Q: The target is a bacterial DUF1573 domain-containing protein: MRNALIACALIIGLQTGPEMQLVPPKLELHADSAGFAQGRVKVLNRGGEPLQLRKVVPSCKCAAATVLTNPIYPLEVGEILVHINTRDWRDSISTVELEIESNAAPTRYVVTVHRRR

The starting nanobody binder, numbered sequentially, is: QVQLVETGGGLVQAGGSLRLSCVASGGSISRFDAGWFRQAPGKERDFVAGIDDSGGSTYYQDSVKGRFTISRDNAKNTVYLQMNSLKPEDTAVYYCKAVGLYVGGGGPSLGVWGRGTLVTVSS

This is the structural model for those sequences.
């Protein structure tokens, strides 16, 4: 077992898999006068293997996420575009979580939206 | 903001060695990940090697593993690529890249590139 794992690592090059860093670490948005917010999240691959973004699942139907860059190669930066409709919200500030599914560890990303009035 | 200049390229025979240097100015490289990329004529720019900000983790494209070594000297603000056992297929323009928050001096960009240095490996 251990020897087989070491041999596999040597065969595939000993590089760490993909590693996602999200910038900013959490997104702060302000809705426009019509109640819509939009923003971009930068995705840095700090690892040595291509990062494949499989899907981004928002915590509510009020939000949509679009992967603009895929795959993201080592030391390259991609983007996720986020749209949020706050028109049915009760509160002036609320959050949406994005579940980012990829060939890296699953990542939850927080988007806070400030709504005027 | 960080600016990068590569040196050390040139003409070398197959089996030979070269050492590339990437010197940073306008800011410290020590807070950023760094890497080397190469672009052969008519091809896309390809990842070659990467090193994290501390120098503790390194990554290599399979085709260069065991022949190339990336390193950094943060006190000298420099990233290196030692290239051994060079092959004609290693012929390319080699680019240094620095990556991380504020590498462009607070702009939205997370990466800066050097202008490149040509490596030609003759058979």
């Amino acid at each position: 077992m251990r020897n087989a794992l070491i041999a596999c690592a040597l065969i595939i090059g000993l590089q760490t898999g993909p590693e996602m860093q999200l910038v900013p670490p959490k997104l702060e948005l302000h809705a426009d006068s019509a109640g819509f917010a939009q923003g971009r999240v930068k995705v840095l691959n700090r690892g040595g293997e291509p990062l494949q973004l499989r899907k981004v699942v928002p915590s509510c139907k009020c939000a949509a996420a679009t992967v603009l860059t895929n795959p993201i190669y080592p030391l390259e930066v991609g983007e996720i575009l986020v749209h949020i409709n706050t028109r049915d919200w009760r509160d002036s500030i609320s959050t949406v979580e994005l579940e980012i599914e990829s060939n890296a560890a699953p990542t939850r990303y927080v988007v806070t939206v400030h709504r005027r009035r | 903001q960080v600016q990068l200049v590569e040196t050390g390229g040139g003409l070398v025979q197959a089996g030979g060695s070269l050492r590339l240097s990437c010197v940073a100015s306008g800011g410290s490289i020590s807070r950023f990940d760094a890497g080397w990329f190469r672009q052969a004529p008519g091809k896309e720019r390809d990842f070659v090697a990467g090193i994290d900000d501390s120098g503790g983790s390194t990554y290599y494209q399979d085709s260069v593993k065991g022949r190339f070594t990336i390193s950094r000297d943060n006190a000298k603000n420099t990233v290196y690529l030692q290239m051994n056992s060079l092959k004609p297929e290693d012929t390319a323009v080699y680019y240094c890249k620095a990556v991380g928050l504020y590498v462009g001096g607070g702009g939205p960009s997370l990466g800066v590139w050097g202008r490149g240095t040509l490596v030609t490996v003759s058979s």

All structures and effects on binding are computed predictions, not measurements.

The first variant puts serine in place of binder Asp33, tryptophan of Tyr59, leucine of Val99 and lysine of Ser109. On the target, Asp33 salt-bridges Arg46, Tyr59 covers Thr16, Gly47 and Gly48, Val99 meets Leu44 and Leu75, and Ser109 grazes Lys42. Does it retain, exceed or fall short of the starting reference's binding?

A: Predicted binding falls short. No reliable pose emerges, though losing the salt bridge may contribute.

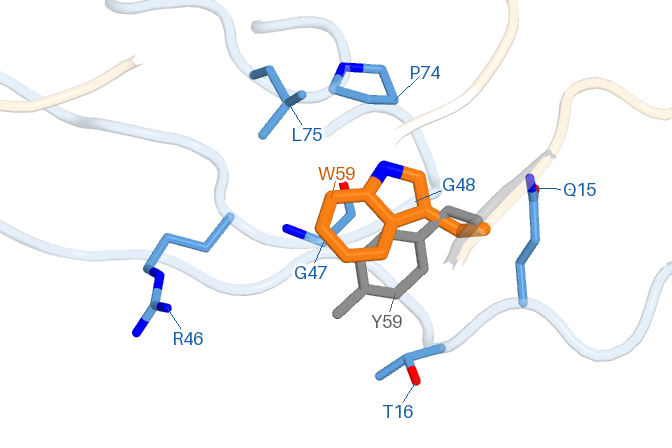
Tryptophan (orange) replacing Tyr59 (gray), overlaid on the reference pose near target Thr16, Gly47 and Gly48 (blue). Each close-up shows one of several predicted models, with close polar atoms joined by dashes; only those that persist from model to model count as bonds in the text.

Q: Rate glutamate in place of Gly35, leucine of Tyr59 and glycine of Leu101. Gly35 grazes target Leu75, and Leu101 target Val23. Helps, hurts or neutral?

A: Hurts predicted binding greatly. The placement is uncertain, but a charge beside hydrophobic target Leu75 could be costly.

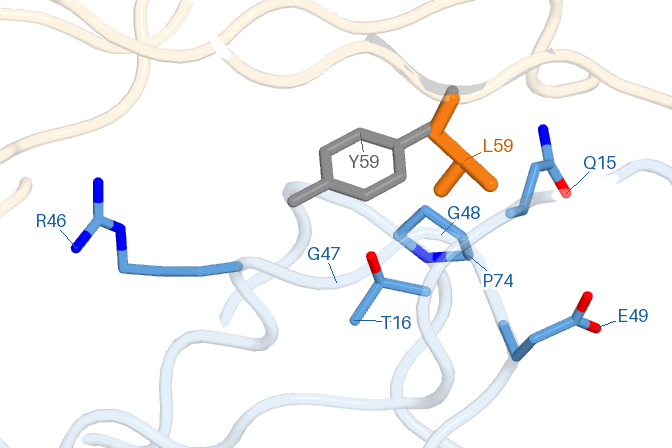
Leucine replacing Tyr59, overlaid near target Thr16 and Gly47.

Q: True or false: aspartate in place of Tyr59, isoleucine of Val99 and phenylalanine of Ser109 change binding very little.

A: False; modelled binding deteriorates sharply, with no dependable pose to explain why.

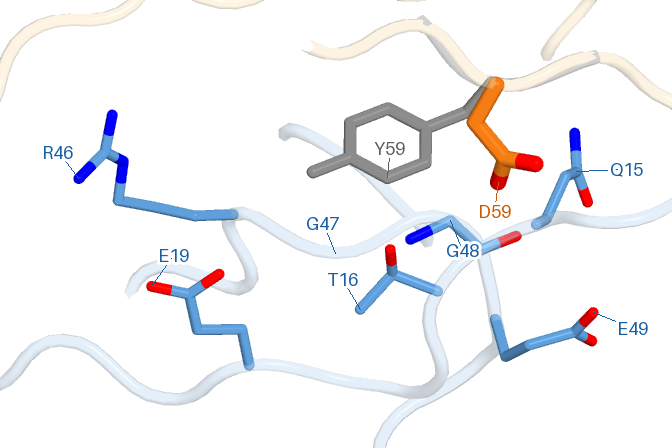
Aspartate replacing Tyr59, overlaid near target Glu19 and Arg46.

Q: Binder Asp53 brushes target Arg46, and Lys97 hydrogen-bonds to target Leu75's backbone. With glutamate in place of Asp53 and asparagine of Lys97, how does binding compare?

A: It is predicted to fall far short. The pose is unresolved; asparagine may be too short to reach that backbone.

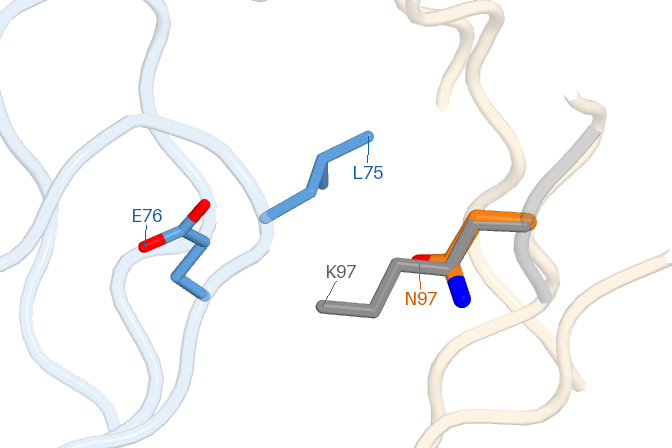
Asparagine replacing Lys97, overlaid near target Leu75 and Glu76.

Q: Rate valine in place of Gly35, arginine of Tyr59, glutamate of Pro108 and phenylalanine of Leu110. Pro108's backbone hydrogen-bonds to target Lys42, while Leu110 rests against target Val23, Lys42 and Val77.

A: They hurt badly in the prediction. Without a trustworthy pose, no edit can be singled out.

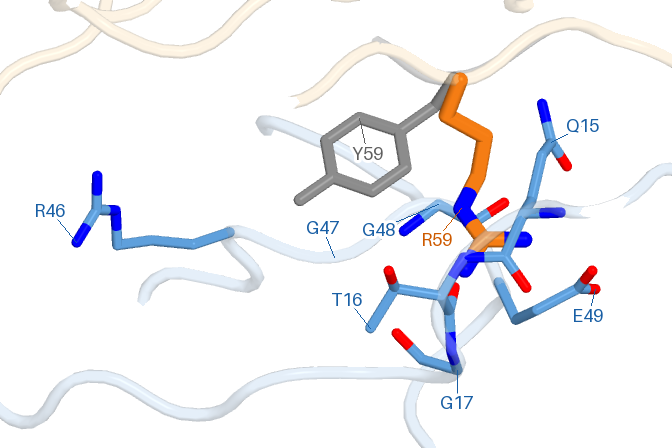
Arginine replacing Tyr59, overlaid near target Arg46 and Gly47.

Q: True or false: isoleucine in place of Val99 and phenylalanine of Leu101 change little.

A: False; expected binding deteriorates. The contacts are uncertain, but larger side chains may crowd the patch around target Leu44.

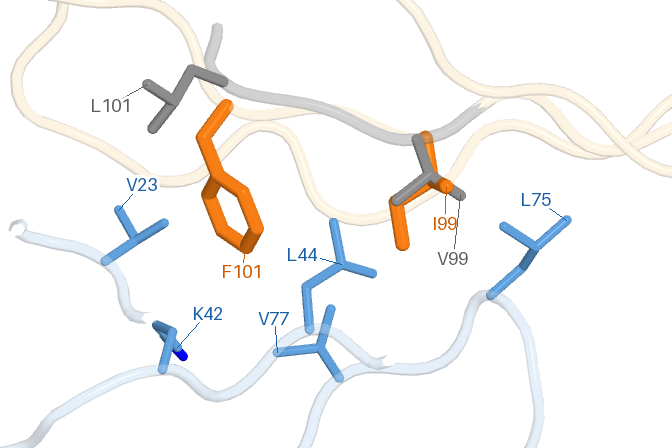
Isoleucine and phenylalanine replacing Val99 and Leu101, near target Val23, Leu44 and Leu75.

Q: With lysine in place of Tyr59 and isoleucine of Leu101, does the variant retain, exceed or fall short of the reference's binding?

A: It roughly retains predicted binding, and the reference stays. In a shifted pose, Lys59 salt-bridges target Glu19, Ile101 meets target Leu44, and binder Phe47 reaches target Gly48. Losing tyrosine's broader packing and Leu110's contact with target Val23 may offset these gains.

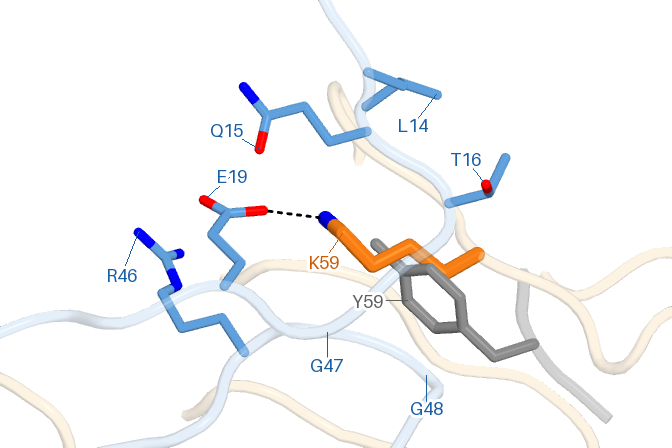
Lysine replacing Tyr59, near target Glu19 and Gly47.

Q: Rate lysine in place of Tyr59, leucine of Lys97, tyrosine of Val99 and glutamine of Pro108.

A: They hurt computed binding severely, leaving no clear pose. Lys59 is tolerated in the previous variant, so suspicion falls on the others; leucine's side chain cannot make Lys97's hydrogen bond.

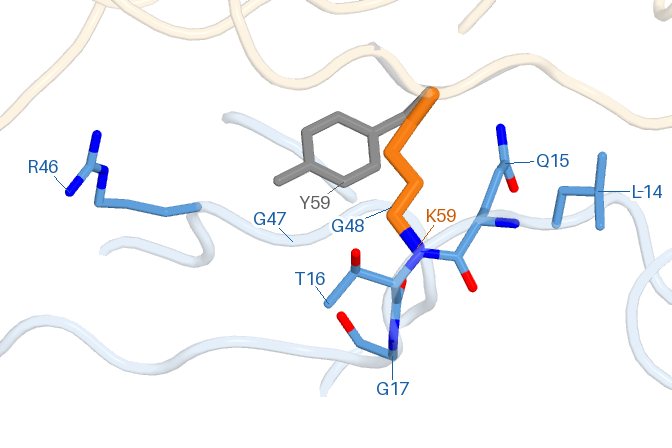
Lysine replacing Tyr59, overlaid near target Thr16 and Gly47.

Q: Binder Ala34 skims target Leu75. True or false: serines in place of Asp33 and Ala34, arginine of Gly35 and isoleucine of Leu101 change little.

A: False; predicted binding deteriorates greatly. No pose is convincing, but removing an acid and adding a positive charge may disfavor target Arg46.

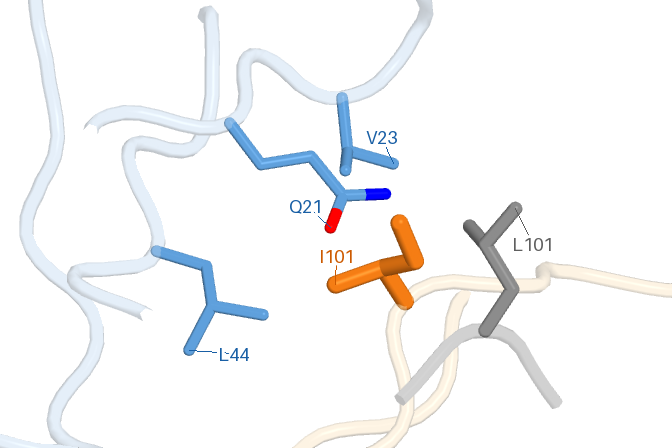
Isoleucine replacing Leu101, overlaid near target Gln21, Val23 and Leu44.

Q: How does histidine in place of Tyr59, with glutamine in place of Gly111, compare with the reference? Gly111 has no stable contact.

A: It exceeds the reference's predicted binding and replaces it. The pose shifts: His59 hydrogen-bonds to target Arg46's backbone while covering target Gly47 and Gly48, and Gln111 meets target Val77. Binder Asp53 gains a salt bridge to Arg46, Leu101 reaches target Leu44 and Phe47 reaches Gly48, though Leu110 loses its contacts. A compact polar ring plausibly suits this loop's exposed backbone, but neither edit is isolated.

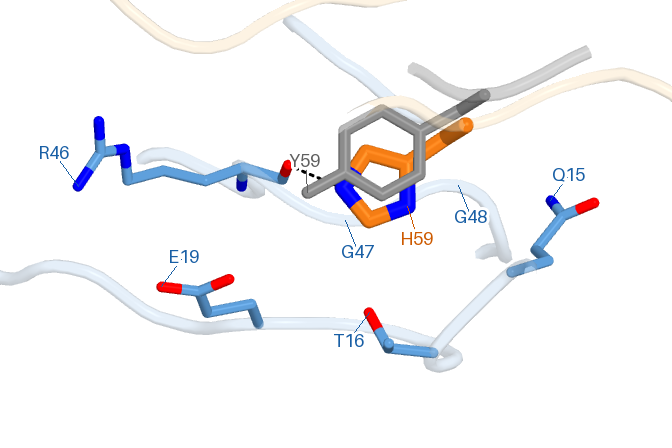
Histidine replacing Tyr59, near target Arg46, Gly47 and Gly48.

Q: Rate arginine in place of Ser57, valine of Leu101 and glycine of Ser109. Ser57 lacks a steady partner, Leu101 now touches target Gln21 and Leu44, and Ser109 hydrogen-bonds to target Lys42.

A: They help modelled binding, and all enter the reference. Arg57 salt-bridges target Glu19, while Val101 touches target Arg46 and hydrogen-bonds through its backbone to target Gln21. Binder Pro108 gains target Val23. These additions probably outweigh losing serine's hydrogen bond and Phe47's contact with target Gly48.

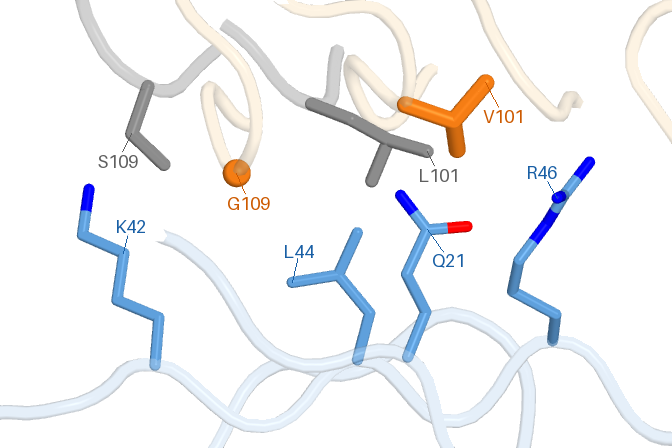
Valine and glycine replacing Leu101 and Ser109, near target Gln21, Lys42 and Arg46.

Q: True or false: serine in place of Asp33, proline of Gly100 and phenylalanine of Gly109 change little. Asp33 still pairs with target Arg46; both glycines brush target Leu44, and Gly109 also target Lys42 and Val77.

A: False; computed binding deteriorates steeply, without a reliable pose. The missing acid or a less flexible CDR3 loop could be responsible.

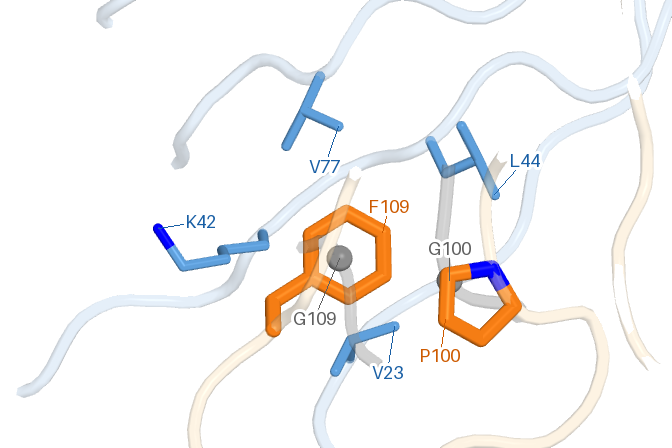
Proline and phenylalanine replacing Gly100 and Gly109, near target Lys42 and Leu44.

Q: Take leucine in place of Ile29, tyrosine of His59 and glycine of Gln111. Ile29 has no steady contact, His59 bonds to the backbone of target Arg46 and Gly48, and Gln111 touches target Val77. Is binding retained, exceeded or reduced?

A: It falls far short in the prediction. Tyr59 covers the target glycines without those hydrogen bonds, and neither Leu29 nor Gly111 engages. Binder Asp53 and Val101 lose target Arg46, and Val101 its bond to target Gln21. Renewed packing around target Val23 apparently cannot compensate.

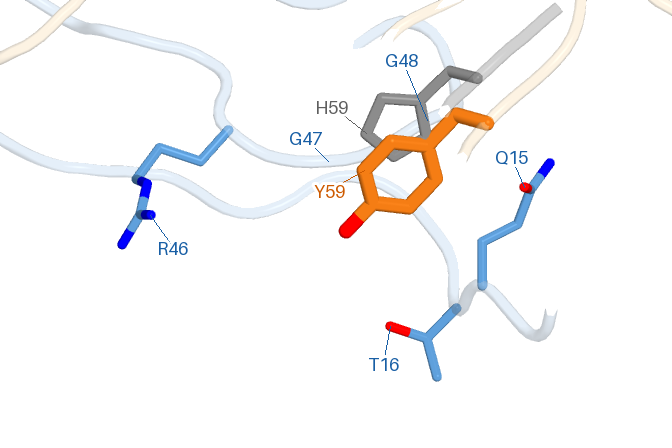
Tyrosine replacing His59, near target Arg46, Gly47 and Gly48.

Q: Rate tyrosine in place of Asp33 and asparagine of Asp53. Both aspartates salt-bridge target Arg46.

A: They hurt predicted binding greatly. Tyr33 lies against target Arg46 and Leu75, Asn53 disengages, and binder Val101 loses Arg46. This arginine seems to need negative partners more than packing.

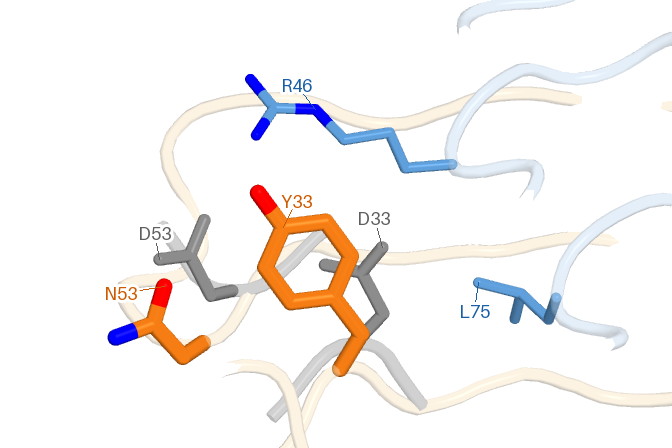
Tyrosine and asparagine replacing Asp33 and Asp53, near target Arg46 and Leu75.

Q: True or false: serine in place of Asp52, threonine of Ser54, serine of Pro108 and aspartate of Leu110 change little. Asp52 grazes target Arg46, Pro108 touches target Val23, and the others lack steady contacts.

A: False; predicted binding improves, making this the reference. Asp110 salt-bridges target Lys42, while the other edited positions keep their roles. The new charge pair is the likeliest reason, though no variant isolates it.

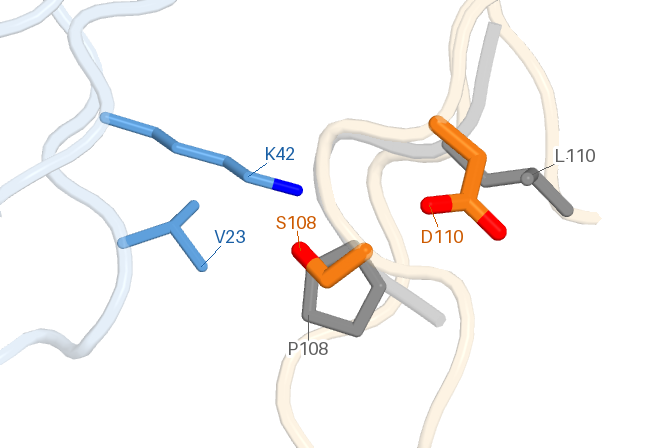
Serine and aspartate replacing Pro108 and Leu110, near target Val23 and Lys42.

Q: How do tyrosines in place of Arg57 and His59, with threonine in place of Gly109, compare? On the target, Arg57 pairs with Glu19, His59 bonds to Arg46's backbone, and Gly109 skims Lys42, Leu44 and Val77.

A: Expected binding falls far short. Tyr57 meets target Gln15, Tyr59 covers target Arg46 through Gly48, and Thr109 touches target Val23, Lys42 and Val77. That packing seems a poor trade for Arg57's salt bridge and the hydrogen bonds of binder His59 and Val101.

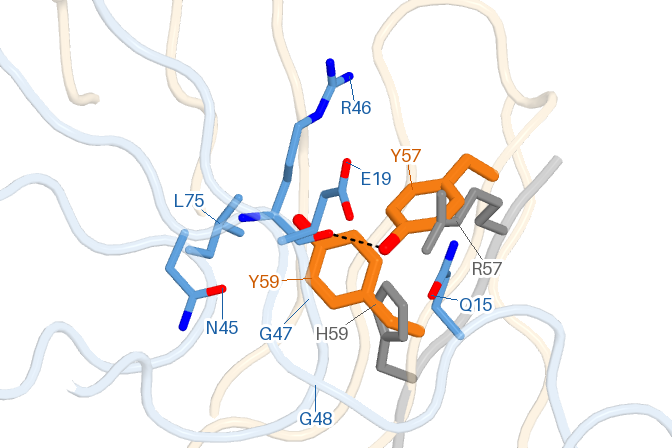
Tyrosines replacing Arg57 and His59, near target Gln15, Glu19 and Arg46.

Q: Rate proline in place of Gly35, which grazes target Leu75, and isoleucine of Val101, which engages target Gln21 and Arg46.

A: They hurt modelled binding severely. Ile101 keeps Arg46 but loses the Gln21 bond. Pro35 only brushes target Pro74 and Leu75. Despite new contacts nearby, binder Phe37 and Phe47 leave Leu75 and Lys97 loses its hydrogen bond, suggesting that proline disturbs this patch.

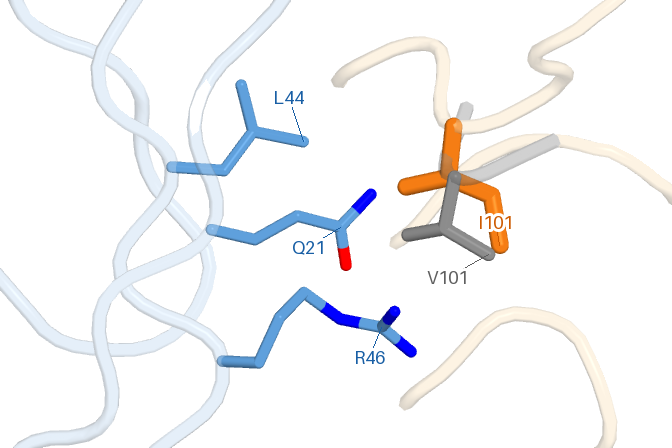
Isoleucine replacing Val101, near target Gln21, Leu44 and Arg46.

Q: Which design is best overall?

A: The current reference, with a confidently modelled interface and far better predicted binding than the start: QVQLVETGGGLVQAGGSLRLSCVASGGSISRFDAGWFRQAPGKERDFVAGISDTGGRTHYQDSVKGRFTISRDNAKNTVYLQMNSLKPEDTAVYYCKAVGVYVGGGGSGDQVWGRGTLVTVSS

It carries forward Ser52, Thr54, Arg57, His59, Val101, Ser108, Gly109, Asp110 and Gln111.

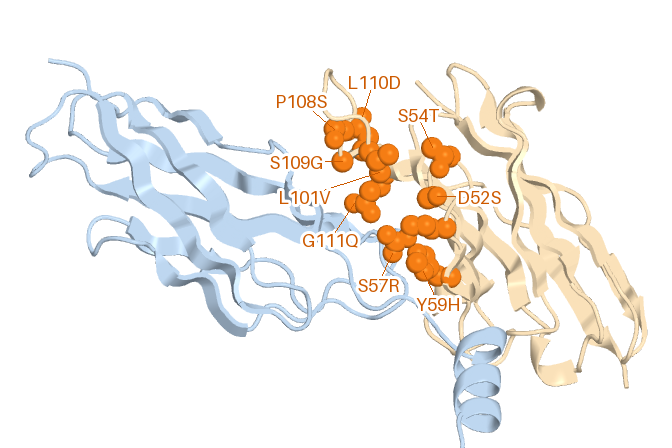
The final complex, target pale blue and binder pale orange, with side chains changed from the start as orange spheres.

Q: What does this target want from a binder?

A: The predictions favor complementary charges: binder Asp33 and Asp53 for target Arg46, Arg57 for target Glu19, and Asp110 for target Lys42. They also favor hydrogen bonds from His59 and Lys97 to the target backbone at Arg46 and Leu75, and from Val101's backbone to target Gln21.

Hydrophobic binder Phe37, Phe47 and Val99 cover the target patch of Leu44, Pro74 and Leu75. Binder Val103, Ser108 and Gln111 add packing against target Pro25, Val23 and Val77, respectively.

The predictions disfavor trading salt bridges and hydrogen bonds for aromatic bulk. Variants that replace binder Gly35 or Lys97, or enlarge Val99, also consistently fare worse, although each carries other edits that could share the blame.